The target is ribosomal-protein-alanine N-acetyltransferase from Eubacteriales, possibly just one domain of it: MRVYKDKKLTKVVCNNCGKNIKVNNSTIEEGVFFADYKWGYFSKKDGREDTFDLCEKCYDEITEKFLYKINTKNYTELL

The starting binder is an antibody Fv, with a heavy and a light chain: VH: DVQLQESGPSLVKPSQTLSLTCSVTGDSGTSFPLSWIRKFPGNRLEYMGYVYYEDDKYYNPSLKSRISITRDTSKNQYYLDLNSVTTEDTATYYCANTPYGYWGQGTLVTVSA VL: DIVLTQSPATLSVTPGNSVSLSCRASQSVAILFHWYQQKSHESPRLLIKAASERASGIPSRFSGSGSGTDFTLSINSVETEDFGMYFCQQTFDDDLTFGGGTKLEIK

Predicted complex (target, then binder):
């Protein structure tokens, strides 16, 4: 969950466990999974946009329960 | 479903350490921060702090010099230690995962000579 | 510390009437704000999370509203089981704080 004040990011909270994600001067300083999805024409949710945040622990716990493993690609240069 | 239960002494003498255990049973399907909260006579609630992982802790500044919150993941237990207690530490102590709504039953601790 | 001020301290009501409980934060907590009920000799029970979202199993006569600094808990048609203490809480920062409570009692 994200909170803005005067169009600046002030708070990020894990939707699953309530953990506060570190934010300093509108910069996220801790690992977080941000989901932002717009449901399309074929969905019963057409025209709906969902957003949420997961801390790394919650992301790992949720994705470990998937029937099939997530696809992972490791990059050698990040910036 | 998750159940939380506090345990420990109901009477502690001034200057001693108050030590409580929170036992967690059941399965919520997720890990959560475990908080300690106390309710004073007169219905005032005070947040004491939390522990999530070994390094992810917070203590209320008013208690910072006296409090320790720890966990044993193998036993699914959480511990509260409050040093150098006075009669002003008399309260009902709860473990909880706010705002998920899991609260222990609470345990009354009286600090008296 | 973010101070939460609840009002009134005591609310006397006849069952069947509707009431509103107020909580004001000393600074914005956005919607990271929650309501609890505590009956005598019981643990607190989560009623409303994130200002307006009813917790699981909470009757629809309970509703929450507000954001930022001013929050309201509304109870439509108070039932005898609703009497007790009501507390507000913020989780906007790690230094979590509670309001002083409102006692809902039978008139």
């Amino acid at each position: 969950m994200r909170v803005y004040k005067d169009k600046k990011l002030t708070k990020v909270v894990c939707n699953n466990c309530g953990k506060n994600i570190k934010v300093n001067n509108s910069t996220i300083e801790e690992g977080v999974f941000f989901a932002d999805y717009k449901w399309g024409y074929f969905s019963k949710k057409d025209g709906r946009e969902d957003t949420f945040d997961l801390c790394e622990k919650c992301y790992d716990e949720i994705t470990e329960k998937f029937l099939y493993k997530i696809n992972t690609k490791n990059y050698t240069e990040l910036l | 479903d998750v159940q939380l239960q506090e345990s420990g002494p109901s009477l502690v003498k001034p200057s001693q350490t108050l030590s409580l255990t929170c036992s967690v049973t059941g399965d919520s399907g997720t890990s959560f921060p475990l908080s300690w909260i106390r309710k004073f006579p007169g219905n005032r609630l005070e947040y004491m702090g939390y522990v999530y992982y070994e390094d992810d802790k917070y203590y209320n500044p008013s208690l910072k010099s006296r409090i320790s919150i720890t966990r044993d993941t193998s036993k699914n237990q959480y511990y509260l230690d409050l040093n150098s207690v006075t009669t002003e530490d008399t309260a009902t102590y709860y473990c909880a995962n706010t705002p998920y709504g899991y609260w222990g039953q609470g345990t009354l601790v009286t600090v008296s000579a | 510390d973010i101070v939460l001020t609840q009002s009134p301290a005591t609310l006397s009501v006849t069952p069947g009437n509707s009431v509103s409980l107020s909580c004001r934060a000393s600074q914005s907590v956005a919607i990271l704000f929650h309501w609890y009920q505590q009956k005598s000799h019981e643990s607190p029970r989560l009623l409303i999370k994130a200002a307006s979202e009813r917790a699981s199993g909470i009757p629809s006569r309970f509703s929450g509203s507000g954001s930022g600094t001013d929050f309201t808990l509304s109870i439509n048609s108070v039932e005898t089981e609703d009497f007790g203490m009501y507390f507000c809480q913020q989780t906007f920062d790690d230094d979590l704080t509670f309001g002083g409570g409102t006692k809902l009692e039978i008139k």

The site spans a helix (Lys57, Cys58, Glu61), strands (Met1, Val3, Thr10, Lys11, Val13) and a loop from Asn16 to Asn20. At the start, the heavy chain faces the helix and loop, while the light chain covers the strands and reaches Asn20.

Binder residues are marked heavy or light, and all others belong to the target. Numbering runs sequentially along each chain, without an antibody scheme. All structures and binding effects here are model predictions, so experiments might show something different.

## Round 1: CDR-H1 and H2

The predicted consequence of heavy Thr30Lys + Ser31Thr + Tyr53Phe is roughly unchanged binding, so the starting design remains the current lead. Heavy Lys30 hydrogen-bonds to the Asn16 backbone but loses the threonine's bond to Glu61. Heavy Thr31 keeps the serine's bonds to Glu61 and adds contact with Lys57, where heavy Phe53 rests as the tyrosine did. Gains and losses may simply cancel.

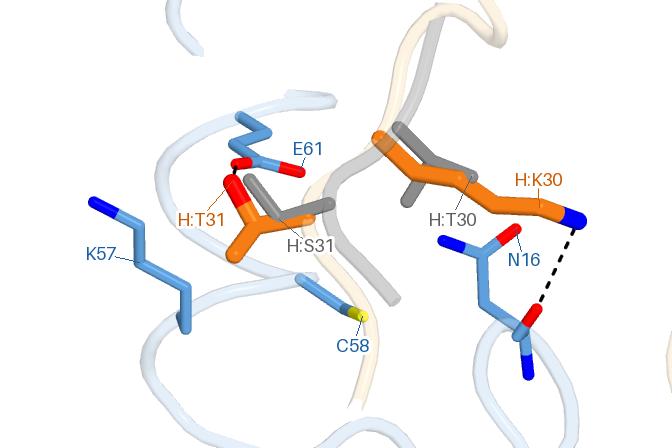
Heavy Ser31Thr and Thr30Lys, with old side chains in gray, new ones in orange, and target Asn16, Lys57, Cys58 and Glu61 in blue. In every panel, a dashed line is a polar contact in that particular model; the description keeps to bonds found in a majority of the models.

## Round 2: CDR-H3 and L3

Against this target, heavy Tyr100Arg + light Phe92Trp is a better predicted binder than the current lead, and replaces it. Heavy Tyr100 had no steady contact, whereas the long, donor-rich arginine hydrogen-bonds to Asn16, backbone included. Light Trp92 keeps the phenylalanine's packing and backbone bond with Lys11, and its larger ring also reaches Val3. Either edit could explain the gain.

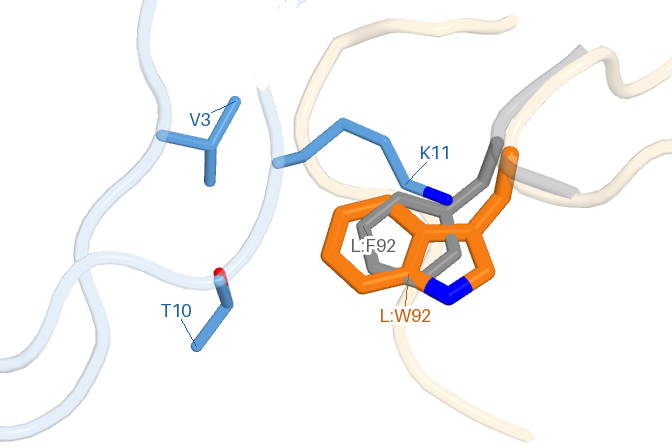
Light Phe92Trp beside target Val3, Thr10 and Lys11.

## Round 3: CDR-H1 and H3

After heavy Thr30Leu + Pro99His, the binder is predicted to hold about as before, and neither edit is kept. Heavy Leu30 leans on Glu61, which the threonine only grazes in the current lead. Heavy His99 trades the proline's faint touch on Cys17 for packing against Gly18. These contacts appear to add little.

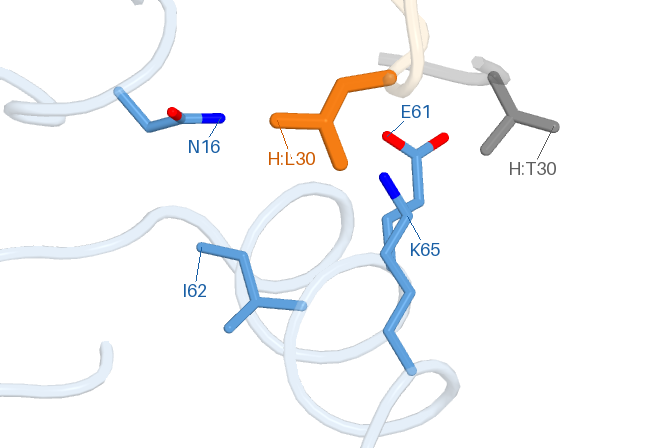
Heavy Thr30Leu near target Asn16, Glu61, Ile62 and Lys65, with the old binder overlaid on the new pose.

## Round 4: CDR-H1 and L1

Next is heavy Asp27Leu + light Leu32Tyr, whose predicted binding is far weaker than the current lead's. The variant has no reliable placement on the target, so its contacts cannot be read. Heavy Asp27 had no steady partner, but light Leu32 sat against Met1, Lys11 and Val13, making the bulky tyrosine the likelier culprit.

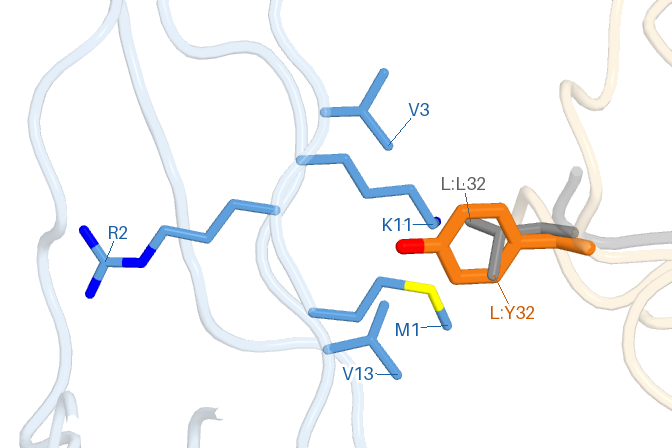
Light Leu32Tyr with target Met1, Arg2, Val3, Lys11 and Val13.

## Round 5: CDR-H3 and L1

Heavy Arg100Tyr + light Leu32Phe results in much weaker predicted binding and is dropped. Heavy Tyr100 replaces the arginine's bonds to Asn16 with packing and backbone bonds at Asn16 and Cys17. Light Phe32 keeps the leucine's partners and adds Val3. The contacts look richer, so they do not explain the loss.

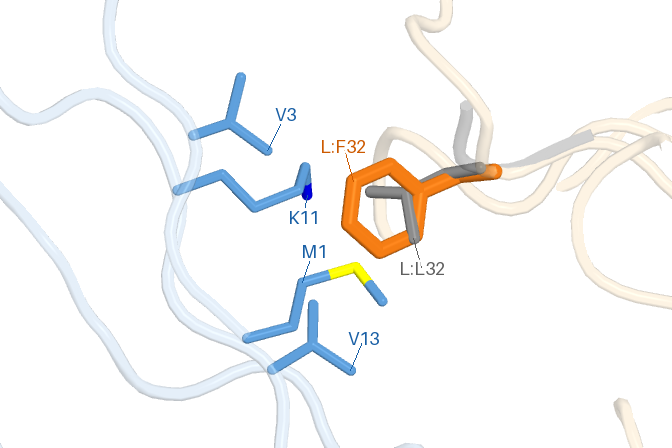
Light Leu32Phe among target Met1, Val3, Lys11 and Val13.

## Round 6: CDR-H1, H2 and L1

With heavy Ser31Ile + Tyr53Asp + light Ile31Asn, the design is a better predicted binder and becomes the current lead. Heavy Ile31 gives up the serine's bonds to Glu61, heavy Asp53 only brushes Lys57, as the tyrosine did, and light Asn31 eases away from Met1.

The benefit may lie next door: heavy Phe32 now settles against Cys17, Lys57 and Cys58, while heavy Tyr52 leaves Cys17. An acid near Lys57 could also help.

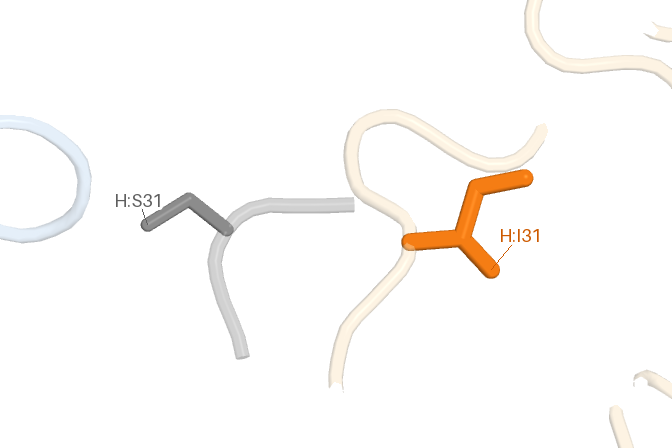
Heavy Ser31Ile, with the old binder overlaid on the new pose and no target residue close enough to draw.

## Round 7: CDR-H1, H2 and L3

After heavy Phe32Ile + Tyr52Trp + light Asp94Ser, the binder is expected to hold far more loosely, and the current lead stands. Heavy Ile32 retains just a trace of the ring's packing, at Cys17. Heavy Trp52 picks up Cys17 and Cys58 but abandons Lys19, and the shorter light Ser94 loses the hydrogen bond to Asn20. A new salt bridge from heavy Asp53 to Lys57 apparently cannot compensate.

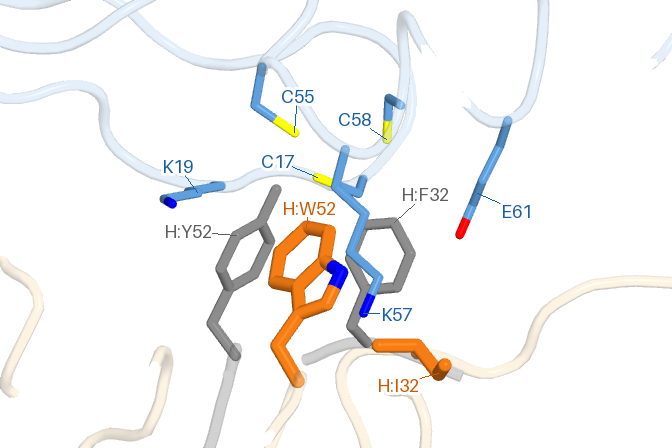
Heavy Tyr52Trp and Phe32Ile with target Cys17, Lys19, Cys55, Lys57, Cys58 and Glu61.

## Round 8: CDR-H2, L1 and L3

For heavy Tyr52Glu + light Leu32Tyr + Thr91Lys, computed binding falls far below the current lead's, and no dependable pose emerges. The edits remove the heavy Tyr52 ring from Lys19, Cys55 and Lys57, again enlarge light Leu32, and put a long, charged side chain where light Thr91 skimmed Asn20. Any of these might unseat the binder.

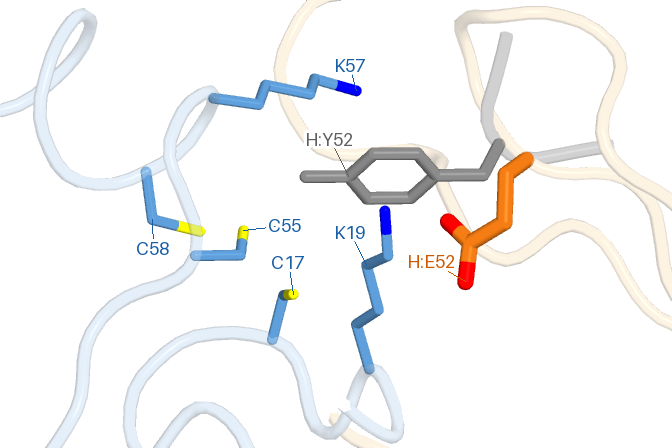
Heavy Tyr52Glu with target Cys17, Lys19, Cys55, Lys57 and Cys58.

## Round 9: CDR-H1

The modelled effect of heavy Gly29Ser + Pro33Ile is essentially preserved binding, so the current lead stays. Heavy Ser29 hydrogen-bonds to Glu61, where the glycine had no steady contact. Heavy Ile33 lies against Lys19, whereas the proline just touched Cys17. Neither addition brings an evident benefit here.

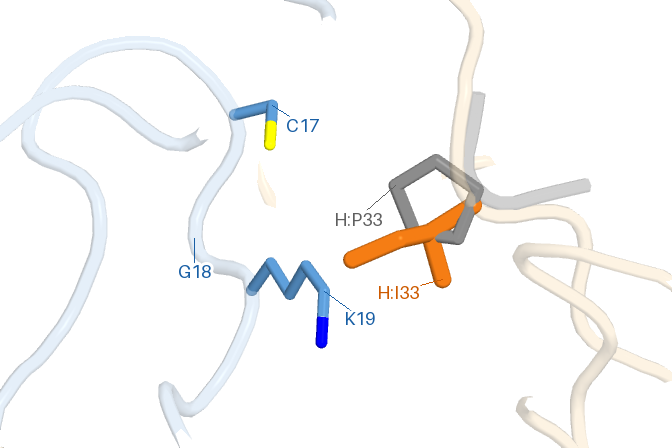
Heavy Pro33Ile beside target Cys17, Gly18 and Lys19.

## Round 10: CDR-H1, L1 and L3

The heavy Phe32Trp + light Ala30Met + Asp93Ser variant is a worse predicted binder than the current lead. Heavy Trp32 keeps the phenylalanine's partners and adds Glu61, and heavy Thr30 gains bonds to Asn16 and Glu61. Light Met30 meets Val3 just as the alanine did. Light Ser93 removes a negative charge near Lys11, a possible cost, though the contacts give no clear explanation.

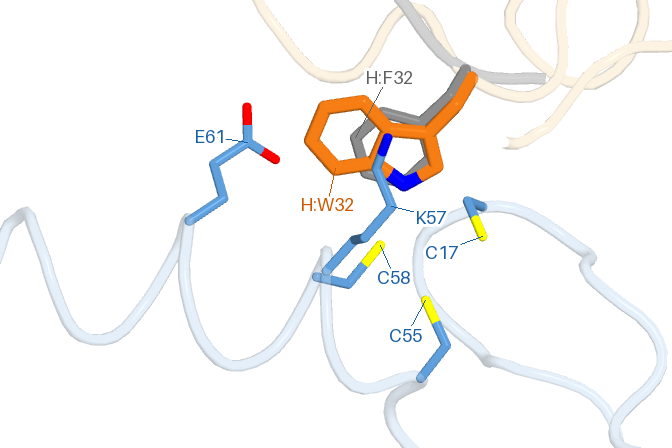
Heavy Phe32Trp with target Cys17, Cys55, Lys57, Cys58 and Glu61.

## Round 11: CDR-H1 and H3

After heavy Ile31Ala + Pro33Ile + Pro99His, the binder is predicted to grip more tightly, and all three edits carry forward. Where heavy Ile31 had no steady contact, the small alanine tucks against Lys57 and Cys58 and bonds to Glu61 through its backbone. Heavy Ile33 covers Cys17 and Lys19, and heavy His99 meets Gly18; the prolines reached only Cys17.

Heavy Phe32 lets go of the target, but heavy Thr30 bonds to Glu61 and heavy Asp53 forms a salt bridge with Lys57. Both proline edits appeared in neutral rounds, so the alanine, or the combination, may be what reseats the loop.

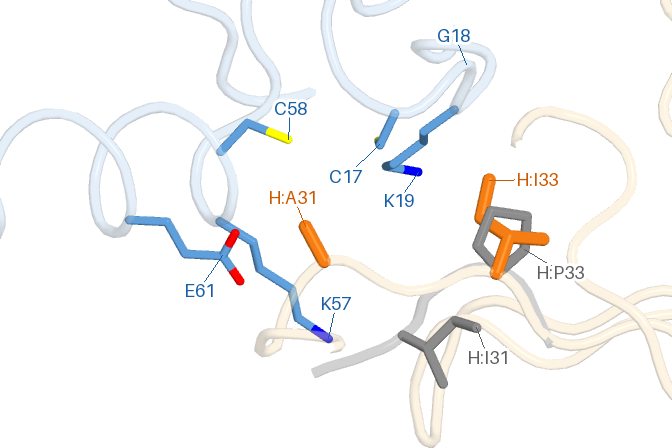
Heavy Ile31Ala and Pro33Ile with target Cys17, Gly18, Lys19, Lys57, Cys58 and Glu61, the old binder overlaid on the new pose.

## Round 12: CDR-H2, H3 and L3

Now comes heavy Tyr52Gln + Arg100Asn + light Asp94Leu, with predicted binding far weaker than the current lead's. Heavy Gln52 still rests on Lys57 but loses the backbone bond to it and the contact with Lys19. Heavy Asn100 seems too short to keep the bonds to Asn16, and the nonpolar light Leu94 cannot replace the bond to Asn20.

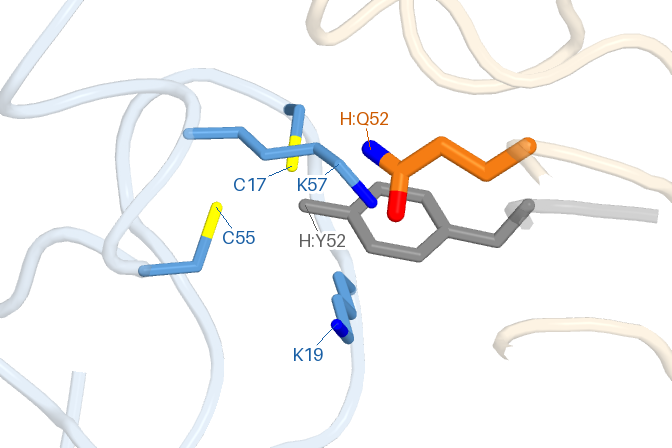
Heavy Tyr52Gln near target Cys17, Lys19, Cys55 and Lys57.

## Round 13: CDR-H2, L1 and L3

Heavy Tyr52Glu + light Leu32Ile + Trp92Lys leads to a steep drop in predicted binding and is set aside. Heavy Glu52 forms a salt bridge with Lys57 but leaves Lys19. Light Ile32 loses Met1 and Val13, and light Lys92 loses the tryptophan's packing on Val3 and Thr10. Even with another salt bridge, from light Asp93 to Lys11, charge pairing seems a poor substitute for nonpolar fit.

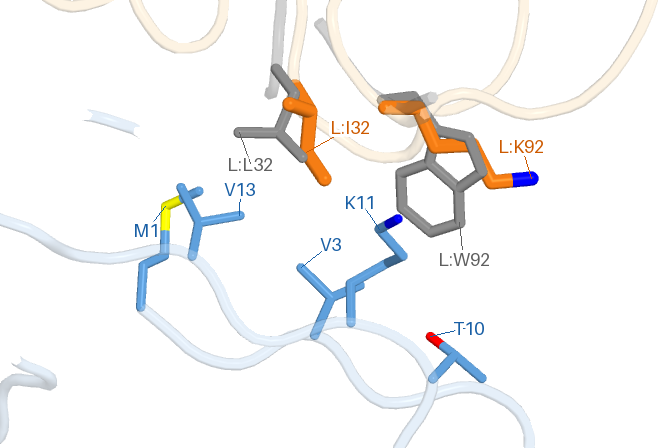
Light Trp92Lys and Leu32Ile with target Met1, Val3, Thr10, Lys11 and Val13.

## Round 14: CDR-H2 and L3

On this target, heavy Tyr52Phe + light Leu96Tyr is a better predicted binder and takes over as the current lead. Without the hydroxyl, heavy Phe52 keeps its hold on Lys19 and Lys57 and adds Cys17, while heavy Tyr50 joins in at Lys19. Light Tyr96 grazes Gly18 and Asn20, where the leucine had no steady contact. Snugger ring packing is a plausible cause, though neither edit is tested alone.

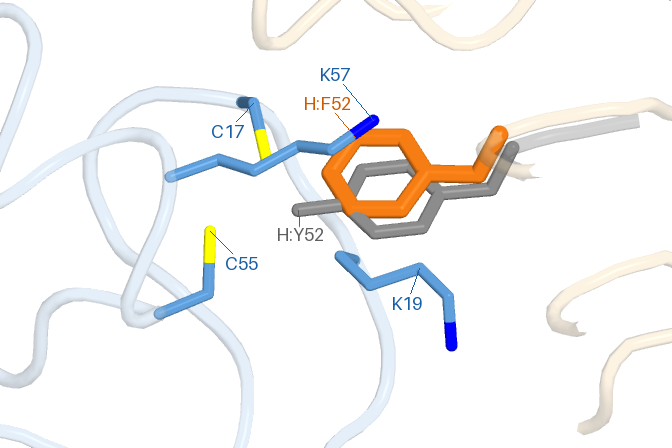
Heavy Tyr52Phe with target Cys17, Lys19, Cys55 and Lys57.

## Round 15: CDR-H3 and L3

After heavy Arg100Leu + light Asp93Glu + Asp94His, the binder is expected to hold much more loosely, so the edits are dropped. Heavy Leu100 has no side-chain donor for Asn16, light Glu93 drifts from Lys11 and Asn20, and light His94 merely leans on Asn20 instead of hydrogen-bonding. Light Thr91 also loses its backbone bond to Asn20, and heavy Tyr50 leaves Lys19. The lost polar anchors probably matter.

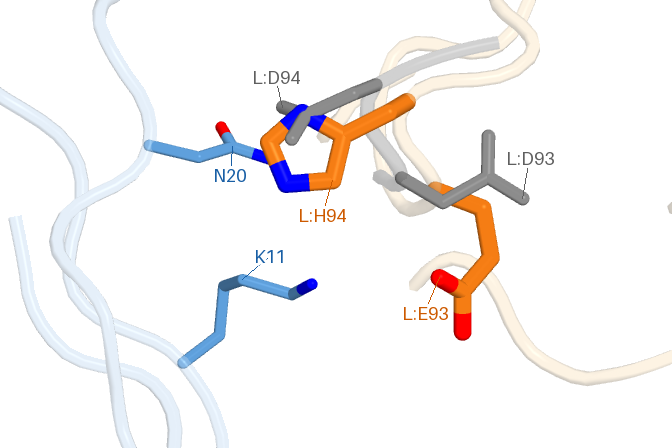
Light Asp94His and Asp93Glu near target Lys11 and Asn20.

## Round 16: CDR-H2 and L3

For heavy Glu54Leu + light Tyr96Arg, predicted binding is weaker than the current lead's. Heavy position 54 makes no steady contact either way, and light Arg96 skims Gly18 and Asn20 as the tyrosine did. Backbone bonds from heavy Phe52 to Lys57 and from light Trp92 to Asn20 disappear. Both edits also make the binder more positive, which may suit this lysine-rich site poorly.

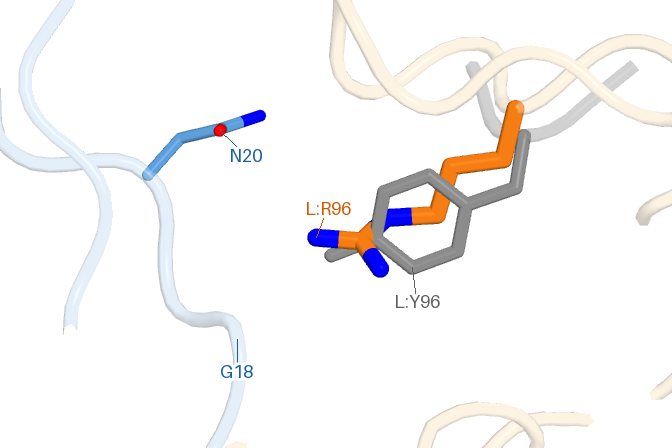
Light Tyr96Arg beside target Gly18 and Asn20.

## The resulting design

The best design is that of round 14, with a confidently modelled interface and far stronger predicted binding than the start. It carries heavy Ser31Ala + Pro33Ile + Tyr52Phe + Tyr53Asp + Pro99His + Tyr100Arg and light Ile31Asn + Phe92Trp + Leu96Tyr.

Its sequence is: VH: DVQLQESGPSLVKPSQTLSLTCSVTGDSGTAFILSWIRKFPGNRLEYMGYVFDEDDKYYNPSLKSRISITRDTSKNQYYLDLNSVTTEDTATYYCANTHRGYWGQGTLVTVSA VL: DIVLTQSPATLSVTPGNSVSLSCRASQSVANLFHWYQQKSHESPRLLIKAASERASGIPSRFSGSGSGTDFTLSINSVETEDFGMYFCQQTWDDDYTFGGGTKLEIK

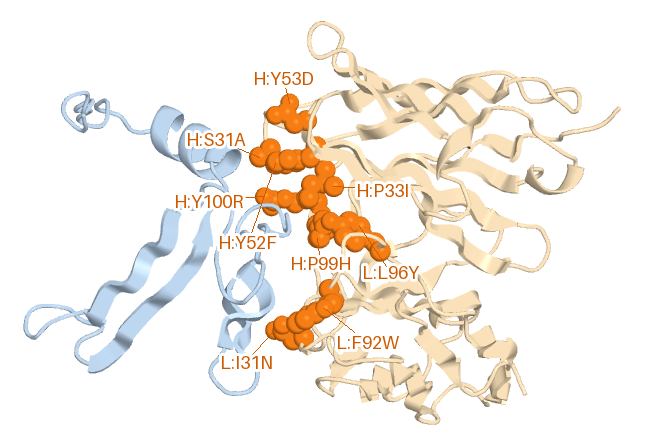
The final complex, with the target in pale blue, the binder in pale orange, and side chains that differ from the start as orange spheres.

## What this target wants

Every round combines edits, so preferences at single positions are inferences. On the strands, the predictions favor light Leu32 against Met1, Lys11 and Val13, and the broad ring of light Trp92 over Val3, Thr10 and Lys11. Along the loop, they favor hydrogen-bonding side chains: heavy Arg100 for Asn16 and light Asp94 for Asn20.

Between loop and helix, they favor a phenyl ring at heavy 52, spanning Cys17, Lys19 and Lys57, with a small heavy Ala31 against the helix and a nonpolar heavy Ile33 on Lys19. Acids at heavy 53 and 56 pair with Lys57 and Lys19.

The predictions argue against tyrosine, phenylalanine or isoleucine at light 32, against glutamate, glutamine or tryptophan at heavy 52, and against replacing heavy Arg100 or light Asp94. Extra contacts or salt bridges do not appear to make up for disturbing these positions.